# Mutating a nanobody against anaerobic ribonucleoside-triphosphate reductase activating protein

Target sequence: MNILEVKNFDVVNGPGIRMSIWTAGCTNACKGCWSPHTWNPDQGQPLNEVMPDILKAVQNEHVEGISILGGDPFMGLMNSGDISILNLLNVLARYGKPIWVWTGYTFEQLVSKCEGDKFALEALSLIEVLVDGRFVESKKDMKLKWRGSSNQRVLDMAKSLVYGRPIVHVAYQ

Starting nanobody, numbered sequentially along its chain: QVQLQESGGGLVQAGGSLRLSCAASGSTISDYLVGWYRQAPGKQREFVAISTVLGDVYAGSVKGRFTISRDNAKNTVYLQMNSLEPEDTAVYYCNVREFDTRYWGQGTQVTVSA

Predicted complex (target, then binder):
Amino acid sequence: MNILEVKNFDVVNGPGIRMSIWTAGCTNACKGCWSPHTWNPDQGQPLNEVMPDILKAVQNEHVEGISILGGDPFMGLMNSGDISILNLLNVLARYGKPIWVWTGYTFEQLVSKCEGDKFALEALSLIEVLVDGRFVESKKDMKLKWRGSSNQRVLDMAKSLVYGRPIVHVAYQ
Amino acid sequence: QVQLQESGGGLVQAGGSLRLSCAASGSTISDYLVGWYRQAPGKQREFVAISTVLGDVYAGSVKGRFTISRDNAKNTVYLQMNSLEPEDTAVYYCNVREFDTRYWGQGTQVTVSA
């Protein structure tokens, strides 16, 4: 997993002041995508080389949460079984700050991956909010919070895992 | 506000077993994601287990030895720990999660002697 950028104080990608981590690589190539520069998985720096910067940023007392986005943070896990996203989530969960992840995969697709291997379930269990679904230009809506098209969902992951189904966050329906 | 109280820790020899309990009060935990974390001396708190309806999730270091369960009628979370090793020595915390909010217990000490 390569990291394009770590923003120490992001006020636009999730509620409050967040550290945001921008991952490289996306296979969805959505028409009208907001971040096509993130599609190349070979851009940026290896996660292990960026990890010291991530750990310094997450410990700042003014950082209220963590946002993971960019290309698709789940691409490696879903395409090749690369557990880098799980390793990142495990490290970050130690700091007790809420984690939001943006992905073009749906909750249902990620859960289906779990049937023989629990890595996707473990990753989902460490996330407070999943913004799931690919951007679909024909469903674009500039009034939506945290997502670009009406097919995408802002999921309450704790409730979704309690009930075993996608539960949309009450504030973002 | 949910309040959490862990119990069942203690001193045990390597290879032994313990069962931790976490009693919740102030709210029912049936709608909460429940789990166990631990903190060894000089280390950061680490994930141990999380109970979901889709399956239970375990840290690799405890998989096959530890079992999380919950009893919603008793408003209680359990951790059965088998084949304990000295490396399992830590303060064990139960955790419940509602959206962005995490609730922690006070912790219970587990000490595994060689």
């Amino acid at each position: 997993m390569n990291i394009l950028e770590v923003k120490n104080f992001d006020v636009v990608n999730g509620p409050g002041i967040r550290m945001s981590i921008w991952t490289a690589g996306c296979t969805n190539a959505c028409k009208g995508c907001w971040s096509p520069h993130t599609w190349n998985p070979d851009q940026g720096q290896p996660l292990n080389e960026v990890m010291p910067d991530i750990l310094k940023a997450v410990q700042n007392e003014h950082v209220e949460g963590i946002s993971i986005l960019g290309g698709d943070p789940f691409m490696g896990l879903m395409n090749s079984g690369d557990i880098s996203i799980l390793n990142l989530l495990n490290v970050l969960a130690r700091y007790g700050k809420p984690i939001w992840v943006w992905t073009g995969y749906t909750f249902e697709q990620l859960v289906s991956k779990c049937e023989g291997d629990k890595f996707a379930l473990e990753a989902l269990s460490l996330i407070e909010v999943l913004v799931d679904g690919r951007f679909v230009e024909s469903k674009k809506d500039m009034k939506l919070k945290w997502r670009g098209s009406s097919n995408q969902r802002v999921l309450d992951m704790a409730k979704s895992l309690v009930y075993g189904r996608p539960i949309v966050h009450v504030a973002y329906q | 506000q949910v309040q959490l109280q862990e119990s069942g820790g203690g001193l045990v020899q390597a290879g032994g077993s313990l069962r931790l309990s976490c009693a919740a009060s102030g709210s029912t935990i049936s709608d909460y994601l429940v789990g166990w974390y631990r903190q060894a001396p000089g280390k950061q708190r680490e994930f141990v287990a999380i109970s979901t309806v889709l399956g239970d999730v375990y840290a690799g270091s405890v998989k096959g030895r530890f079992t999380i369960s919950r009893d919603n009628a008793k408003n209680t979370v359990y951790l059965q720990m088998n084949s304990l090793e000295p490396e399992d020595t830590a303060v064990y915390y139960c955790n419940v999660r509602e959206f962005d909010t995490r609730y922690w217990g006070q912790g219970t000490q587990v000490t595994v002697s060689a």

All structures and binding outcomes here are computed predictions, not laboratory measurements.

## R97N + F99I

Suppose R97N + F99I is introduced into the binder's CDR3. What happens to binding?

It is predicted to weaken greatly, so the starting design remains the incumbent, the best so far. R97 forms a salt bridge with target E128 and hydrogen bonds to the backbone of S125 and I127, while F99 rests against target V129, D156 and H169. The variant cannot be placed reliably. Asparagine lacks arginine's charge and reach, but either mutation could be responsible.

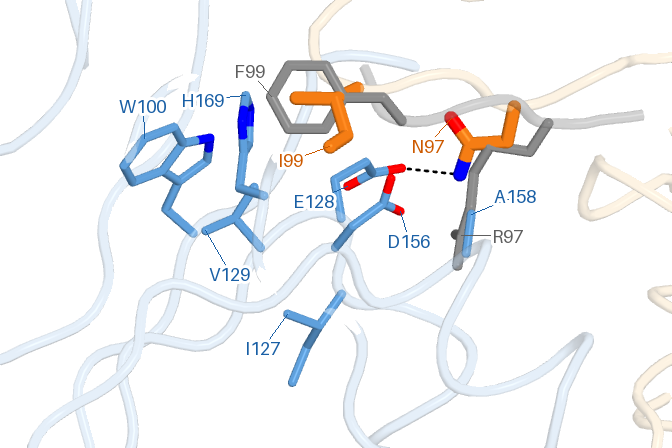
R97N + F99I near target E128, D156 and H169, with old side chains gray, new ones orange and target residues blue. Only one of the repeated predictions is pictured each time, with dashes for its possible hydrogen bonds; only those that persist from model to model count as bonds in the text.

## F99L

What is the net effect of F99L alone?

A predicted gain, and F99L is carried forward. Leucine gives up target V129 but stays against D156 and H169, and the neighboring binder residue D100 gains a hydrogen bond to the target's W100. A smaller hydrophobic side chain may let CDR3 settle more comfortably.

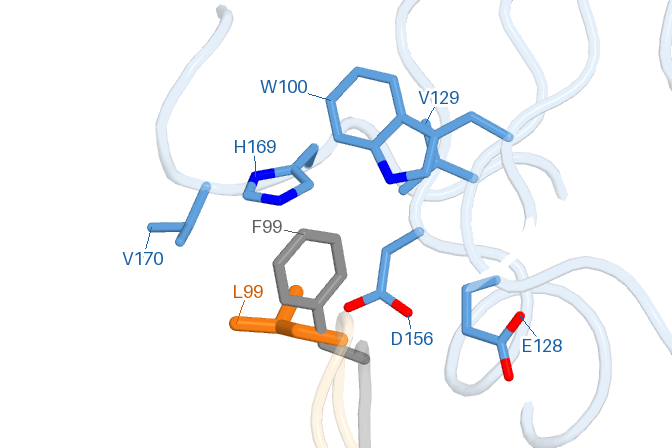
F99L beside target V129, D156 and H169.

## Y32S + D100S

Which way does binding move with Y32S + D100S?

Sharply downward in the prediction, and the step is discarded. Y32 in CDR1 only grazes target V162, whereas D100 lies against target P98 and hydrogen bonds to W100. No dependable binding arrangement emerges for the variant. Serine may be too short at 100, or Y32 may support its own loop.

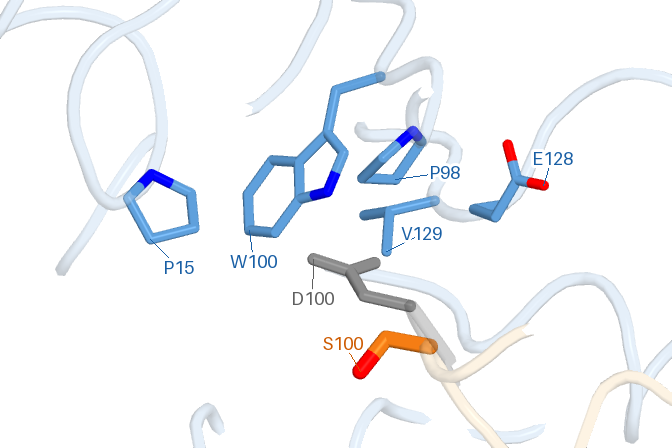
D100S, laid onto the earlier design's pose, near target P98 and W100.

## L99N

Does L99N give the target a stronger partner than the incumbent?

No, a weaker one is predicted, and leucine stays. Asparagine still touches target D156 and H169, but binder D100 loses P98 and W100 and hydrogen bonds to target Y172 instead. Since the two side chains are similar in size, leucine's nonpolar character probably helps position the residue next door.

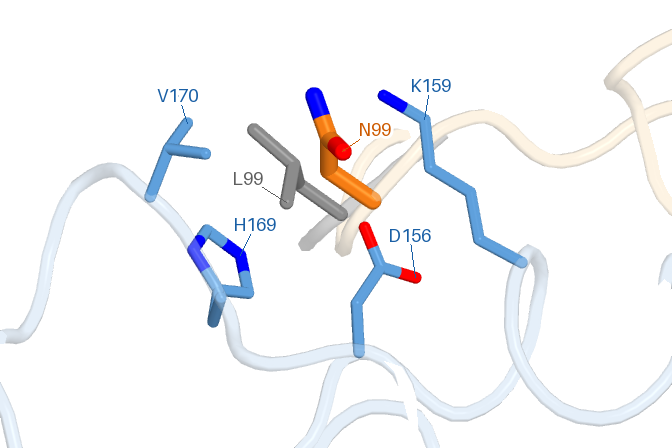
L99N beside target D156 and H169.

## V53W + R97N

Does V53W + R97N retain, exceed or fall short of the incumbent's binding?

It is predicted to fall far short and is dropped. V53 in CDR2 makes a backbone-to-backbone hydrogen bond with target L161 and leans on V162 and Y163. The variant's position is uncertain. Tryptophan could crowd that spot, while R97N again removes the charge that pairs with target E128.

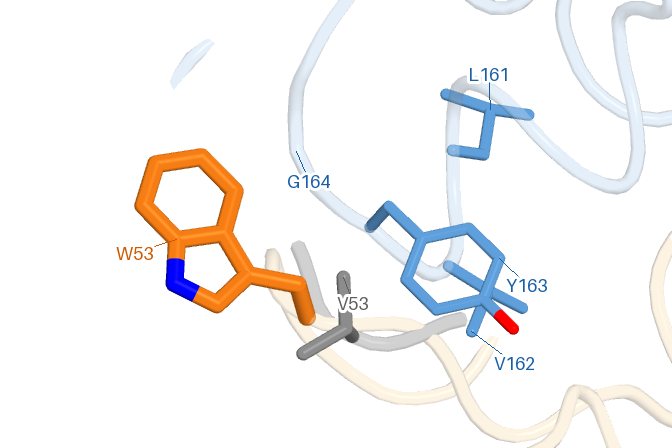
V53W beside target L161, V162 and Y163.

## D31I + D100F

Is D31I + D100F bad news for binding?

Yes, predicted binding suffers badly, and the incumbent stands. D31 in CDR1 hydrogen bonds to target Y163, as D100 does to target W100. Neither hydrophobic replacement can make such a bond with its side chain, which may be why no convincing complex forms.

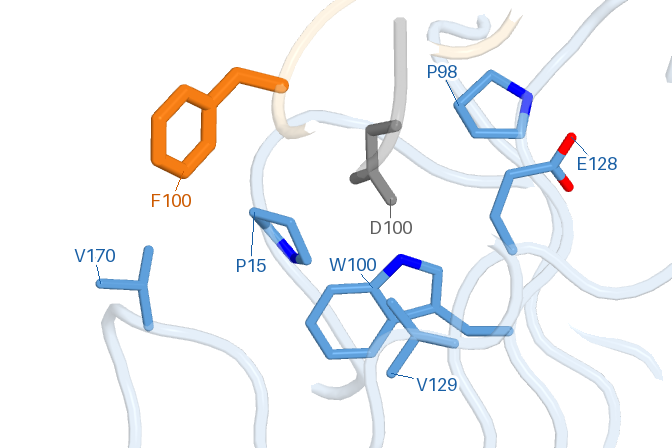
D100F, laid onto the earlier design's pose, near target P98, W100 and E128.

## D31S + G55R

What would happen if the binder carried D31S + G55R?

Binding would likely be much weaker, so neither is kept. The variant has no trustworthy placement. Serine may not reach target Y163 as D31 does. G55 in CDR2 just brushes target L121, but glycine permits backbone turns that other residues resist, so arginine could distort the loop.

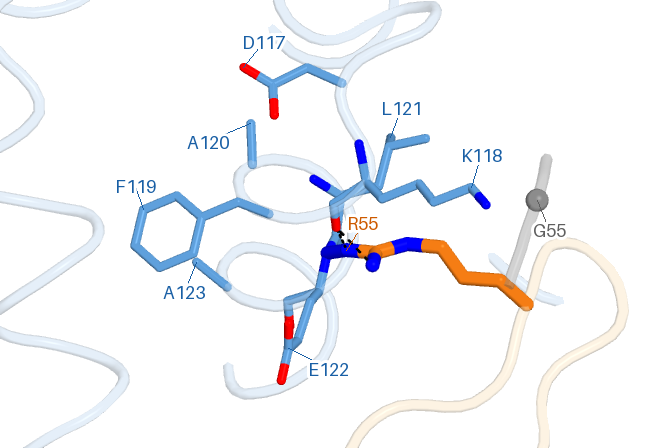
G55R near target K118, L121 and E122.

## L99V + D100L

What is the net effect of altering the incumbent with L99V + D100L?

A large predicted loss, and the pair is set aside. How the variant would dock is unresolved. Valine has less reach than L99 toward target D156 and H169, and leucine at 100 cannot accept the hydrogen bond from target W100. Their separate costs are unknown.

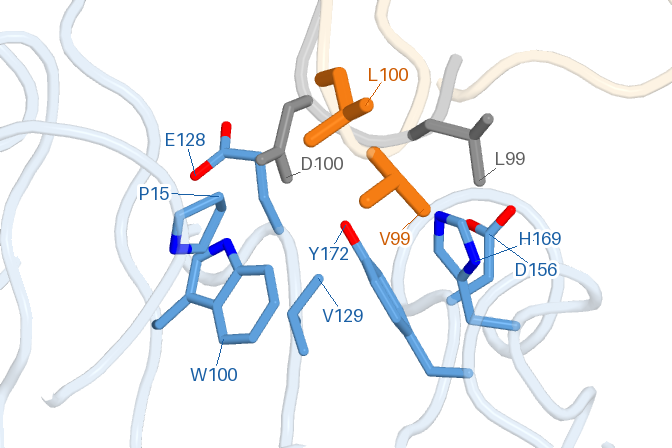
L99V + D100L near target W100, D156 and H169.

## R102G

In which direction does R102G take binding?

Steeply down, by prediction, so arginine stays for now. R102 in CDR3 joins R97 in forming a salt bridge with target E128, and this mutation alone leaves the complex poorly defined. Glycine removes the side chain and adds flexibility, so the cost may come from the lost interaction, a looser loop or both.

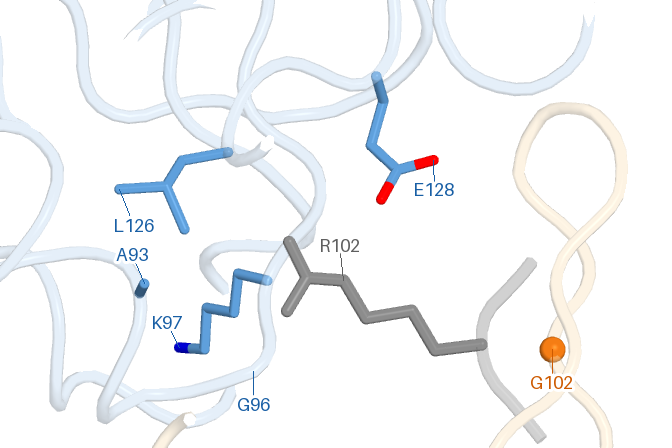
R102G near target L126 and E128.

## I50F

Is the I50F variant a stronger partner for the target?

No, it is predicted to be weaker and is not adopted. I50 in CDR2 sits against target S125. Phenylalanine keeps that contact and adds L126, but binder L33 loses touch with target V162. The larger ring may shift the binder, gaining contact locally at a cost elsewhere.

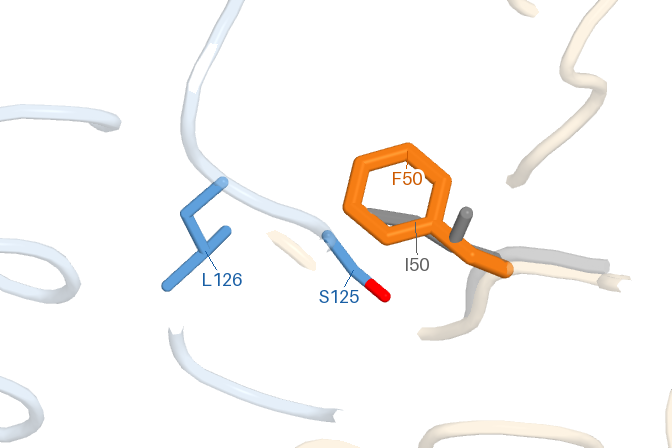
I50F beside target S125 and L126.

## R97N + D100T

Does R97N + D100T match the incumbent, surpass it or fall short?

It falls well short in the model and is discarded, with no clear docking position. The mutations remove the arginine that holds target E128 and the backbone of S125 and I127, along with the carboxylate that meets target W100. R97N is a recurring suspect, though it has never been tried alone.

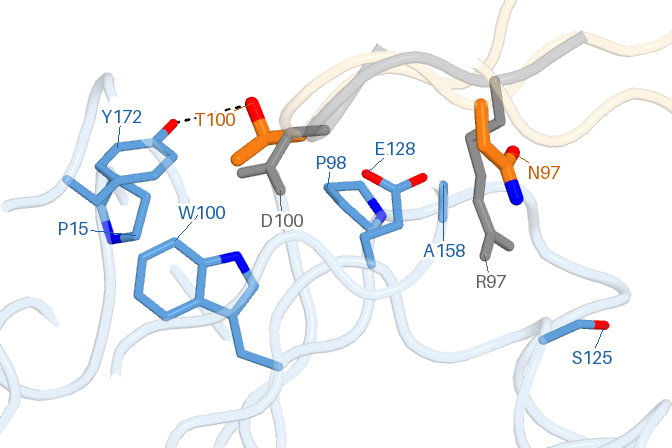
R97N + D100T near target W100, S125 and E128.

## V53S + R97H

Does V53S + R97H spell trouble for binding?

Yes, a severe drop is predicted, and the incumbent is unchanged. The variant finds no well-supported place on the target. Serine offers less surface than valine to target V162 and Y163. Histidine is shorter than arginine and mostly uncharged, so it probably cannot bridge target E128 and the nearby backbone.

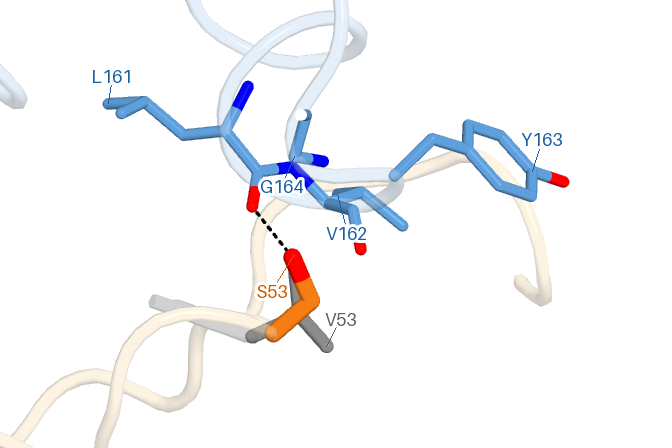
V53S beside target L161, V162 and Y163.

## V53K + D100E

Suppose the binder receives V53K + D100E. How does binding respond?

It would likely improve, and both mutations join the incumbent. K53 keeps the backbone hydrogen bond with target L161 and the contact with Y163, trading V162 for G164. E100 keeps target P98 and the hydrogen bond to W100, and now also nestles against W100, E128 and V129. Glutamate's extra length plausibly fills more space while preserving the carboxylate, but the credit cannot be divided.

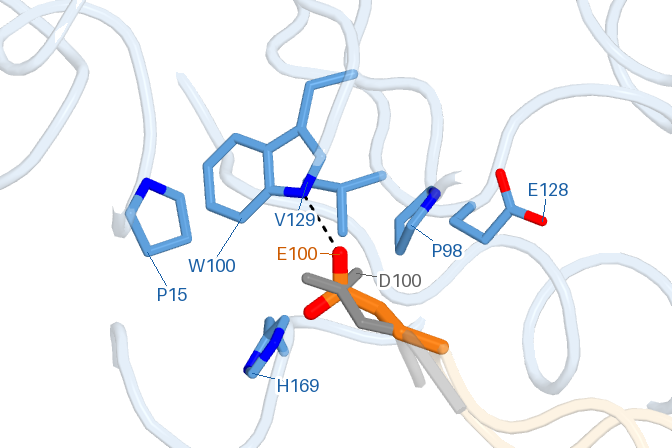
D100E among target P98, W100, E128 and V129.

## L54Y + R102H

What does L54Y + R102H do to binding overall?

It brings a predicted gain, and both are carried forward. In CDR2, Y54 keeps leucine's contacts with target V111, L121 and G164, adds F107 and L161, and hydrogen bonds to the backbone of G164 and R165. Tyrosine seems suited to a hydrophobic patch with a polar rim. H102 replaces the salt bridge to target E128 with a hydrogen bond, and framework Q44 gains contact with target Y95. A salt bridge at 102 is therefore dispensable here, though histidine itself may not be an improvement.

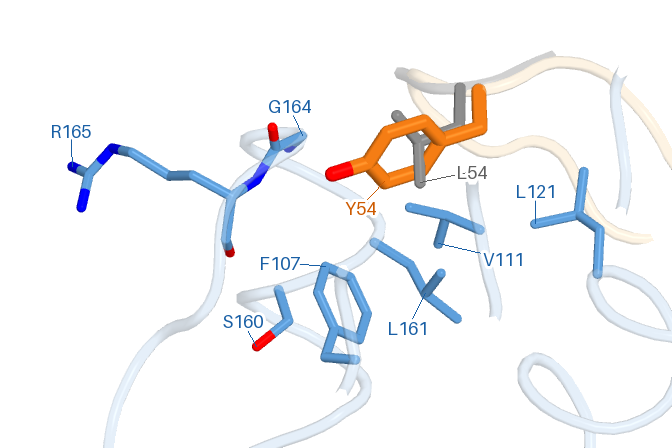
L54Y among target F107, V111, L121, L161 and G164.

## T52I + V57Y

Where does binding go with T52I + V57Y?

Far downward, as modelled, so neither is kept. In CDR2, T52 touches target L161, and V57 lies against target L121 and E122. Both replacements are larger and may overfill these sites, but the variant's placement is too uncertain to show a clash.

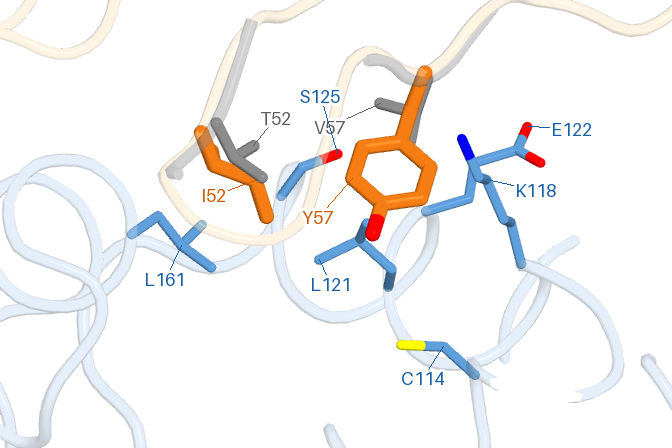
T52I + V57Y, laid onto the earlier design's pose, near target L121, E122 and L161.

## K53F

Does K53F offer the target a stronger partner than the incumbent?

No, a much weaker one is predicted, and lysine stays. Phenylalanine preserves the backbone bond with target L161 and the contacts with Y163 and G164, so local contacts do not explain the drop. Elsewhere, binder L33 loses target L161, Q44 loses Y95, and I50 loses S125. The rigid ring may change how the whole binder sits.

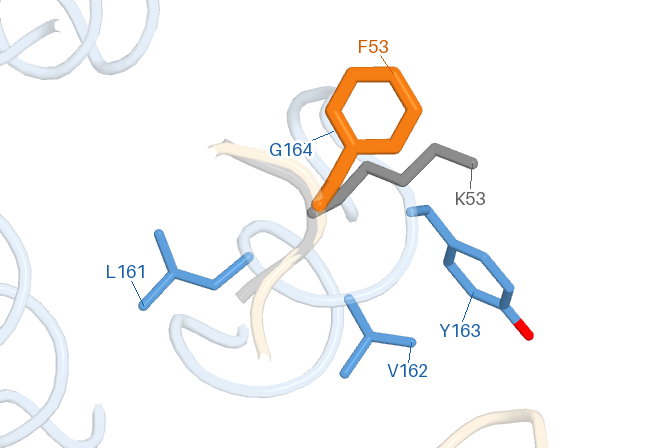
K53F beside target L161, Y163 and G164.

## D31F + L33W

Does D31F + L33W retain, exceed or fall short of the incumbent's binding?

It is expected to fall far short and is dropped. In CDR1, D31 touches and hydrogen bonds to target Y163, while L33 fits against target A158, L161 and V162. No credible complex is obtained. Phenylalanine forfeits the hydrogen bond, and tryptophan may be too bulky for leucine's place.

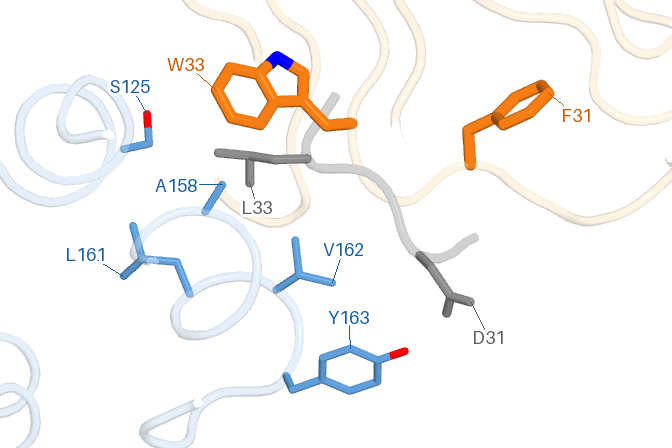
D31F + L33W near target A158, L161, V162 and Y163.

## What does this target want from a binder?

The best design carries V53K + L54Y + F99L + D100E + R102H. It is predicted to bind far better than the start, with a confidently modelled interface.

Final sequence: QVQLQESGGGLVQAGGSLRLSCAASGSTISDYLVGWYRQAPGKQREFVAISTKYGDVYAGSVKGRFTISRDNAKNTVYLQMNSLEPEDTAVYYCNVRELETHYWGQGTQVTVSA

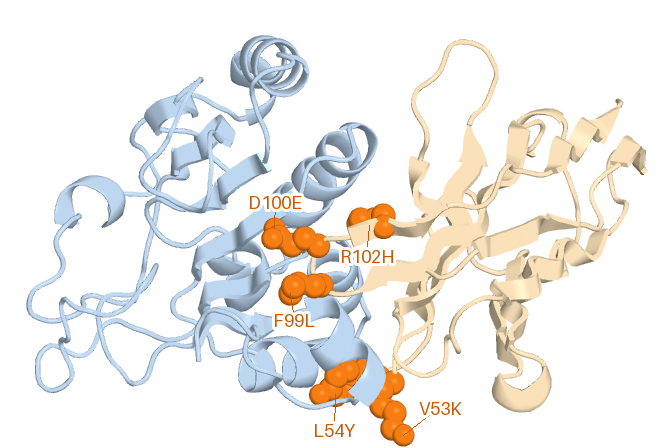
The final complex, with the target pale blue, the binder pale orange and the mutated side chains as orange spheres.

In CDR3, the predictions favor polar side chains around target E128 and W100. That means a long, positive arginine at 97, a carboxylate at 100, and a side chain at 102 able to bond with E128. Between them, leucine at 99 does better against target D156 and H169 than phenylalanine or asparagine.

In CDR2, they favor tyrosine at 54, covering target F107, V111, L121 and L161 while bonding to the nearby backbone. Position 53 pairs its backbone with target L161 and accommodates valine or lysine. In CDR1, the best design keeps D31 to hydrogen bond with target Y163, and L33 against A158, L161 and V162.

The predictions disfavor phenylalanine at 50 or 53, asparagine at 99 and glycine at 102, each tested alone. Replacing D31 or R97, removing the acid at 100, or enlarging 33, 52, 55 or 57 also fares badly, though only paired mutations support those warnings. Extra bulk appears to pay only where the target has room for it and the binder's other contacts survive.